One lysine stood out on the helical face of ribosome-recycling factor targeted here, a lone positive charge in a site crowded with aspartates and glutamates.

The target had this sequence: MNEQADMILLEIEEKMEKSLEALGREYAAVRTGRANPNILDRIMVSYYGVDTPLKQVASISVPEAQQLYIKPFDKSILKDIETAINTSSLELPPRNDGTGIRLTLPALTGERRRSLVKDVEKMAEAGKVAIRHIRRDGNEHLKKLGLTEDDEKGYLEDVQALTDAYVKKVDELTKEKSEELLDV

The starting minibinder, 70 residues long, had this one: QNIAEDLRAKIEQAEPLIAALRAAAEALEREDDDDDEEKKRRRRQISRARIRIILLERKIARARRKLARQ

Co-folded model of the target and the binder:
């Protein structure tokens, strides 16, 4: 019922959504041992003197569960793609077969998989702390608006409902990533 | 009187927004995607829309309780 308080709620939801998006990006960087073309999203290749995303100059396929195959649309850049992968932080040695580049992801041991799950759980806890910090800041703003006691209580309950929903979203994202890590 | 009119206006404004958000979420649920990234993005859009519906419904419930005390 207060436009300023409604705006604060929208800002809180937006900040929590951004925190969840950031957590999702952190999880995408955690390798599962399964080939996923997204691990190549940040690879740039010089194409006619211009740094160009790899995915714009090559088709990326998953011929096997632990392999990526990079077939450039223009074979003249095959060596440049190999070099870009070798100089990247991927730490996956490229295999050049004259037509494309093959990347093989190493198999993860059960011990390594469990270690990565614990890392993901730490990231999840940091994400939840960020969400609770947004709740605290939002509550402080709402309390400064001079709302009636009934209105303030209602908005603080709404902020708590947002917090609970986004913590649940973190748990769901974390479960999904942990299951990916533990699935062979 | 002025307070009651404001509360009724808030309820009247919120109800079409809830209907629109429900329709958008249902349309997204019916989409058939082959791409795992598109499925994840759509699921997030649906989930975000449902959170906004919940907040609007809570706002309406508070407004209706205040009207009942008039």
């Amino acid at each position: 019922m207060n436009e300023q308080a409604d705006m604060i709620l929208l800002e809180i939801e937006e900040k929590m959504e951004k925190s969840l998006e950031a957590l999702g990006r952190e999880y995408a960087a955690v390798r599962t041992g399964r080939a996923n073309p997204n691990i190549l999203d940040r690879i740039m290749v010089s194409y006619y003197g211009v740094d160009t995303p790899l995915k714009q100059v090559a088709s990326i396929s998953v011929p096997e569960a632990q392999q990526l195959y990079i077939k450039p649309f223009d074979k003249s850049i095959l060596k440049d793609i190999e070099t870009a992968i070798n100089t990247s932080s991927l730490e996956l040695p490229p295999r050049n077969d004259g037509t494309g580049i093959r990347l093989t992801l190493p198999a993860l041991t059960g011990e390594r998989r469990r270690s990565l799950v614990k890392d993901v759980e730490k990231m999840a806890e940091a994400g939840k702390v960020a969400i609770r910090h947004i709740r605290r800041d939002g509550n402080e703003h709402l309390k400064k608006l001079g709302l009636t006691e009934d209105d303030e209580k209602g908005y603080l309950e709404d902020v708590q409902a947002l917090t609970d929903a986004y913590v649940k979203k973190v748990d769901e994202l974390t479960k999904e990533k942990s299951e990916e890590l533990l699935d062979v | 009187q002025n307070i009651a009119e404001d509360l009724r206006a808030k309820i009247e404004q919120a109800e079409p927004l809830i209907a629109a958000l429900r329709a958008a979420a249902e349309a997204l649920e019916r989409e058939d995607d082959d791409d795992d990234e598109e499925k994840k993005r759509r699921r997030r859009q649906i989930s975000r829309a449902r959170i906004r519906i919940i907040l609007l419904e809570r706002k309406i419930a508070r407004a209706r309780r205040k009207l009942a005390r008039q």

All structures and binding effects were computed, and experiments would be needed to confirm them.

The binder lay against the target mainly through its second helix. Its Arg44, Arg48 and Arg52 met target glutamates, while its Arg58, Lys59, Arg62, Lys66 and Arg69 met aspartates. That lone target lysine, Lys169, formed a hydrogen bond with binder Ser47 and rested against binder Ile51. Each round made a change to the binder, starting from the best design so far, the baseline.

Round one tried Lys40Trp, and the modelled interface improved greatly. The lysine, early in the second helix, had made no lasting contact, whereas the tryptophan settled against target Leu173. Binder Arg43 also gained a salt bridge to target Glu176, and binder Arg62 a hydrogen bond to the backbone of target Gly154, although binder Arg52 lost its bridge to target Glu13. Covering a leucine with a broad aromatic ring plausibly anchored this end of the helix. The change was kept in the new baseline.

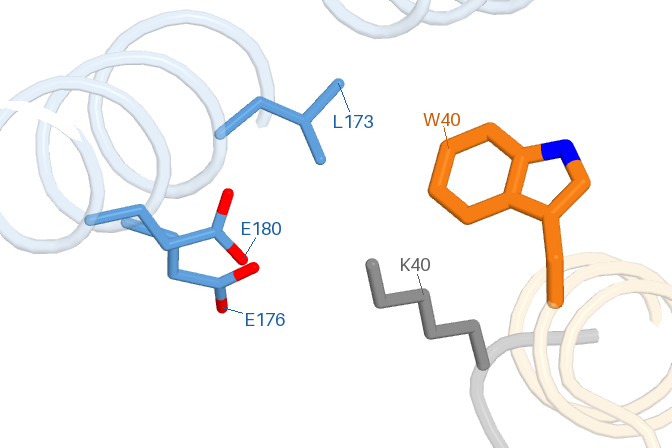
Lys40Trp, with the old side chain in gray, the new one in orange, and target Leu173, Glu176 and Glu180 in blue. Each close-up shows one of several predicted models, with close polar atoms joined by dashes; only those that persist from model to model count as bonds in the text.

Ala24Leu, in round two, ranked about level with the baseline. Neither side chain at this first-helix position held a contact with the target, so the added hydrophobic bulk apparently had nothing there to cover. Alanine stayed.

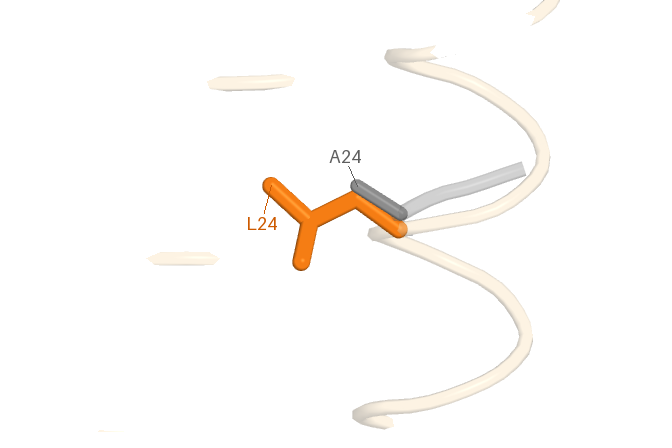
Ala24Leu, with no target residue near enough to be drawn.

In round three, Arg58Gln left computed binding essentially unchanged. The arginine had formed salt bridges with target Glu157 and Asp158 and leaned on Ala161, while the glutamine hydrogen-bonded to Asp158. Elsewhere, binder Arg48 and Lys59 gained bridges to target Glu14 and Asp158 respectively, and binder Ile51 reached target Ala165, but binder Ser47 lost its hydrogen bond. Gains and losses may have cancelled, and the change was set aside.

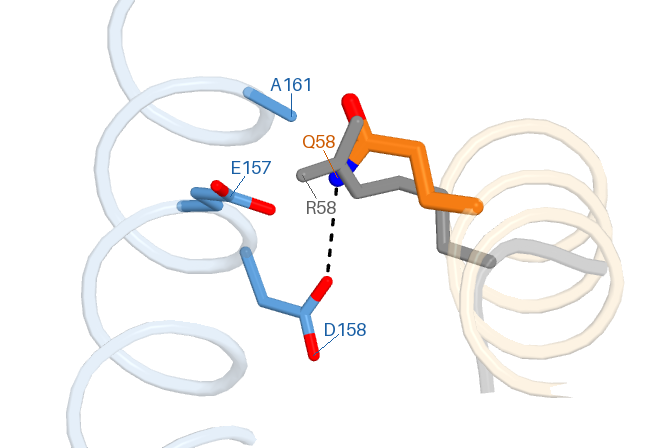
Arg58Gln beside target Glu157, Asp158 and Ala161.

Round four brought Ile51Met, which also scored on a par with the baseline. In the middle of the interface, the isoleucine had rested on target Tyr166 and Lys169, and the methionine lay against Leu162 and Ala165 instead. One patch of nonpolar packing seemed about as useful as the other, and isoleucine was retained.

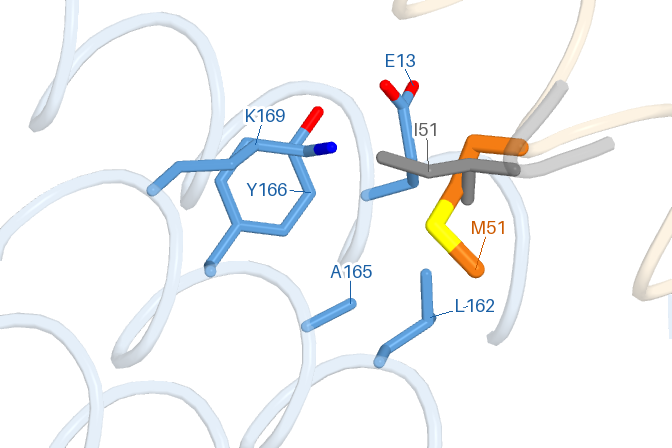
Ile51Met among target Glu13, Leu162, Ala165, Tyr166 and Lys169.

With Arg62Trp, round five came out far behind in the prediction. The arginine had lain over target Gly154, hydrogen-bonded to its backbone and paired with target Asp158. The variant could not be placed reliably on the target. A rigid, neutral ring was probably a poor substitute for a flexible side chain offering both charge and hydrogen bonds.

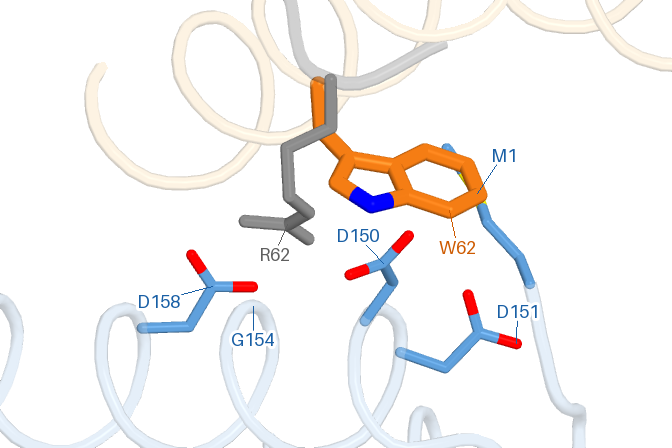
Arg62Trp with target Met1, Asp150, Asp151, Gly154 and Asp158.

Round six tested Lys66Leu, and computed binding went down sharply. Near the end of the second helix, the lysine had formed a salt bridge with target Asp151, and with leucine the binding arrangement became uncertain. This acidic corner likely offered little to a hydrocarbon side chain.

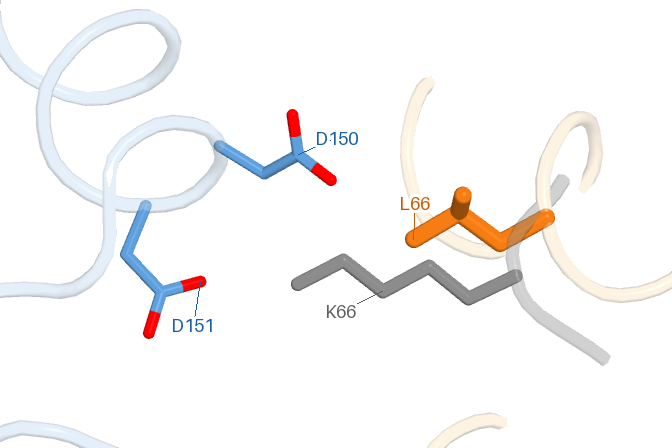
Lys66Leu near target Asp150 and Asp151.

Ser47Ala ranked far worse in round seven. It removed only the hydroxyl that had hydrogen-bonded to target Lys169, yet no dependable model of the complex emerged. That suggested an important role for the hydroxyl, although round three had lost the same bond without a net penalty while gaining other contacts.

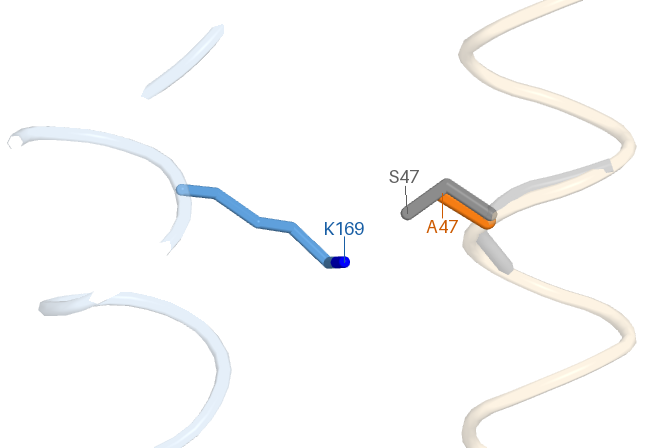
Ser47Ala, with the variant laid onto the earlier design's pose beside target Lys169.

In round eight, Arg44Ile made the modelled interface deteriorate badly. The arginine, paired with target Glu21 at the start, bridged to Glu17 in the baseline. Isoleucine instead nestled against target Leu20, Glu21 and Gly24, and the binder shifted. Its Trp40 gained packing with target Tyr27 and Ala28, and its Lys39 a bridge to target Glu180, but its Arg48 and Lys59 lost their bridges to target Glu13 and Asp6. The new contacts apparently could not repay the disrupted charge pairing.

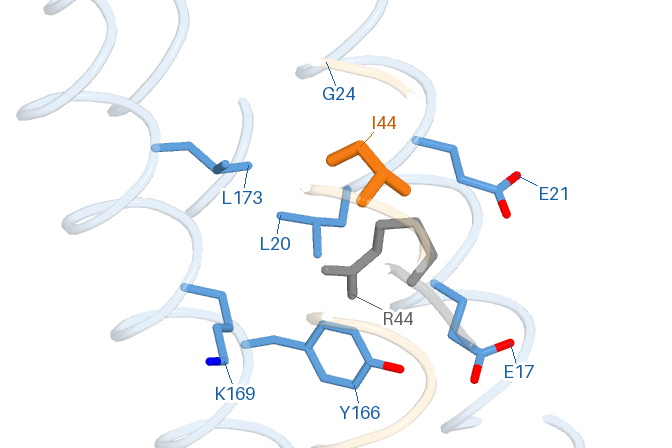
Arg44Ile with nearby target residues including Glu17, Leu20, Glu21 and Gly24.

Arg48Pro, the change in round nine, scored far below the baseline. The arginine had paired with target Glu13 and stretched along Glu17, whereas the variant found no convincing placement. Proline removed the charge and, lacking a backbone amide hydrogen, may also have disturbed the helix.

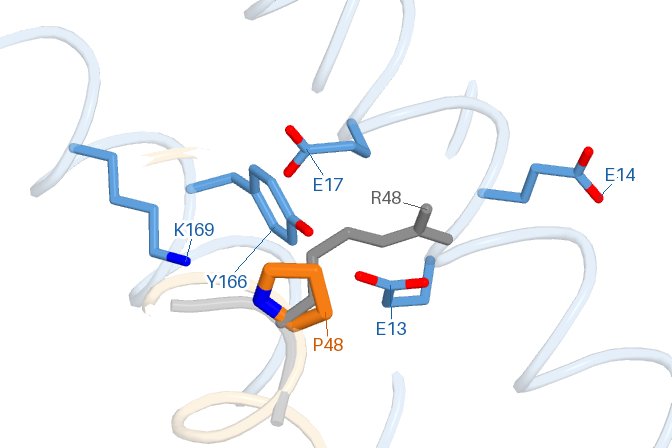
Arg48Pro facing target Glu13, Glu14, Glu17, Tyr166 and Lys169.

Round ten tried Ser47Thr, and the design ranked far worse. Threonine kept the hydrogen bond to target Lys169 and added packing against it, while binder Arg44 gained packing and a salt bridge with target Glu21. However, binder Arg43 now sat close to the like charge of target Lys169. Repulsion, or crowding by the extra methyl group, may have contributed, but the contacts did not clearly explain so large a drop.

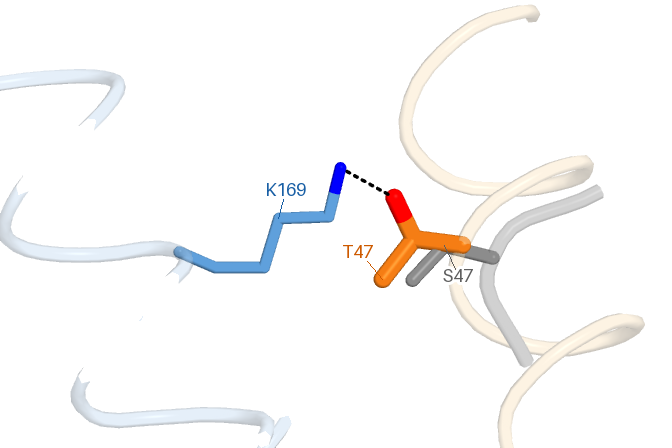
Ser47Thr next to target Lys169.

Computed binding went down with Arg43Leu in round eleven. The arginine's salt bridge to target Glu176 disappeared, and the shorter, uncharged leucine found no stable partner. The bridge therefore seemed useful, though this setback was milder than the preceding ones.

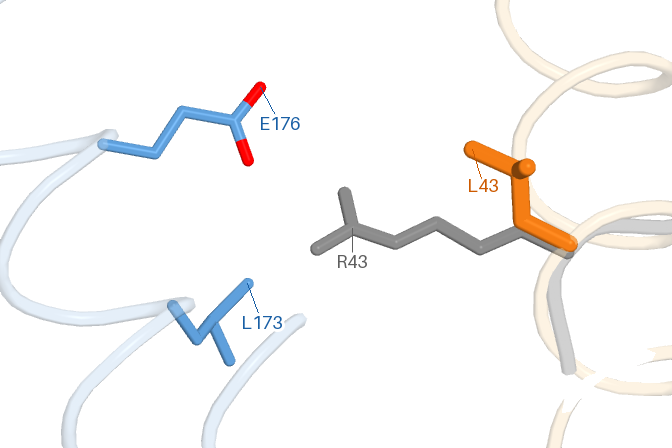
Arg43Leu alongside target Leu173 and Glu176.

Round twelve introduced Arg48Tyr, which came out far behind in the prediction. In place of the arginine's contacts with target Glu13 and Glu17, there was no well-defined complex. Tyrosine fits a helix much more readily than proline, so the missing positive charge looked like a cause common to both results.

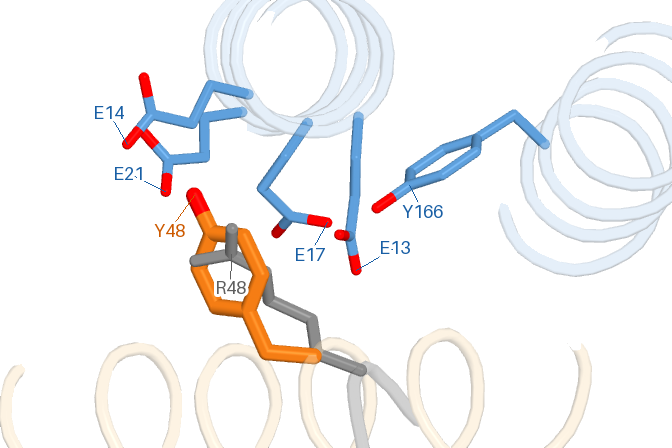
Arg48Tyr with target Glu13, Glu14, Glu17, Glu21 and Tyr166.

After Lys59His in round thirteen, the modelled interface deteriorated markedly. The lysine had reached target Asp6 to form a salt bridge, while the histidine rested against target Met1 and Tyr155. Being shorter and mostly neutral, histidine presumably could not replace that attraction.

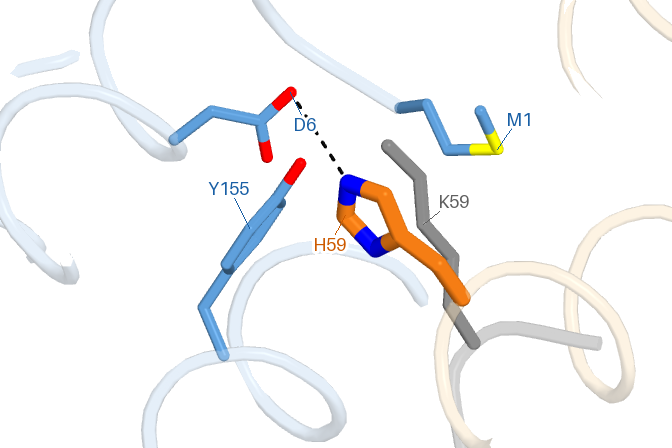
Lys59His near target Met1, Asp6 and Tyr155.

In round fourteen, Arg48Ala scored far below the baseline. Alanine only grazed target Glu13, the arginine's former salt-bridge partner, and binder Trp40 left target Leu173 for Glu21. Since alanine favors helices and adds no bulk, the result strengthened the inference that this position needed arginine's reach and charge.

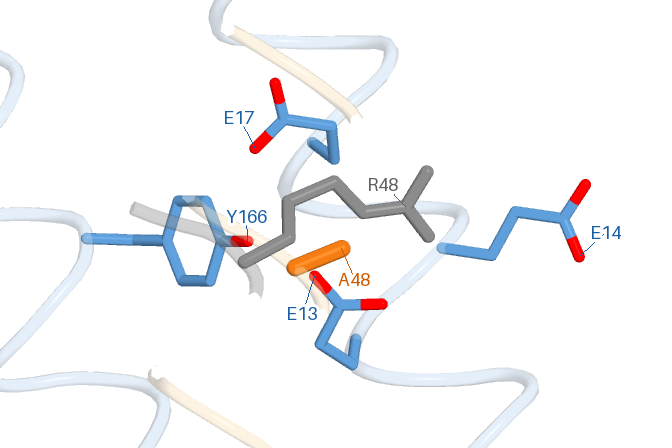
Arg48Ala opposite target Glu13, Glu14, Glu17 and Tyr166.

Lys59Phe sent computed binding steeply down in round fifteen. Phenylalanine had no means of reproducing the lysine's bridge to target Asp6, and the binder's position was left unresolved. As with histidine, a ring seemed a poor exchange for a long, charged side chain. The baseline still carried Lys40Trp alone.

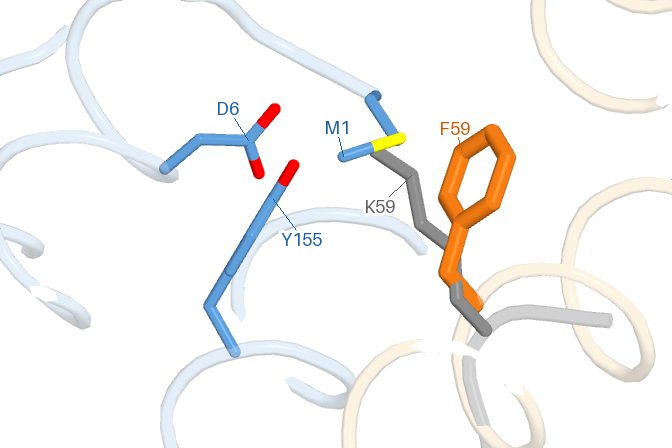
Lys59Phe with target Met1, Asp6 and Tyr155.

Round sixteen tested Ile54Met, and the design ranked better. Midway along the second helix, the isoleucine had made no persistent contact, but the methionine reached target Ala161. Its longer, unbranched chain probably filled space over that small nonpolar residue. Binder Glu37 also came near the like charge of target Asp41, apparently without cancelling the benefit. The change was kept.

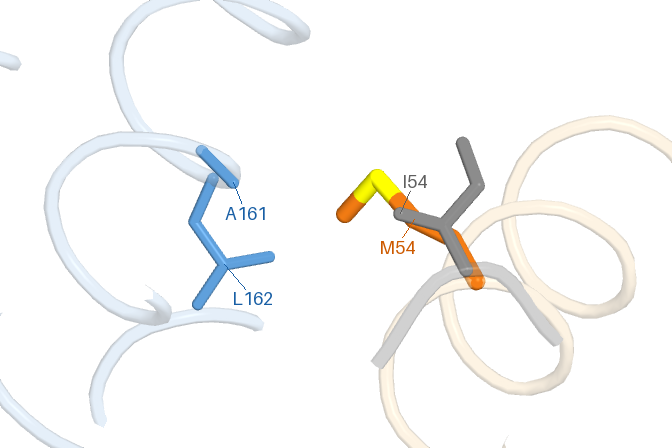
Ile54Met beside target Ala161 and Leu162.

The best design overall was Lys40Trp + Ile54Met, which ranked far better than the start and had a confidently predicted interface.

Its sequence was: QNIAEDLRAKIEQAEPLIAALRAAAEALEREDDDDDEEKWRRRRQISRARIRIMLLERKIARARRKLARQ

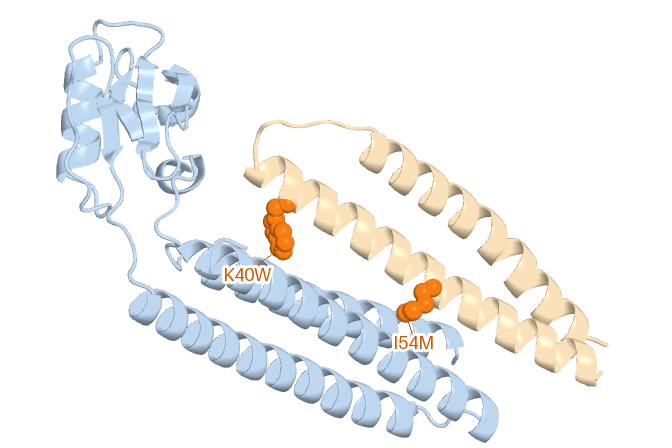
The whole final complex, with the target in pale blue, the binder in pale orange, and the side chains from Lys40Trp + Ile54Met as orange spheres.

For this target, the predictions favored a helix presenting long, positive side chains to the acidic surface. Binder Arg44, Arg48, Lys59, Arg62 and Lys66 appeared especially important, pairing with target Glu17, Glu13, Asp6, Asp158 and Asp151 respectively, with support from binder Arg43 at target Glu176. Opposite target Lys169, they preferred a small serine at binder position 47 to either alanine or threonine. Binder position 51 tolerated methionine, and position 58 glutamine.

The predictions rewarded hydrophobic packing where an idle position could reach a nonpolar partner, as with binder Trp40 on target Leu173 and binder Met54 on target Ala161. They gave nothing for bulk away from the interface, and they argued against trading the key salt bridges for aliphatic or aromatic side chains, even when those made new contacts of their own.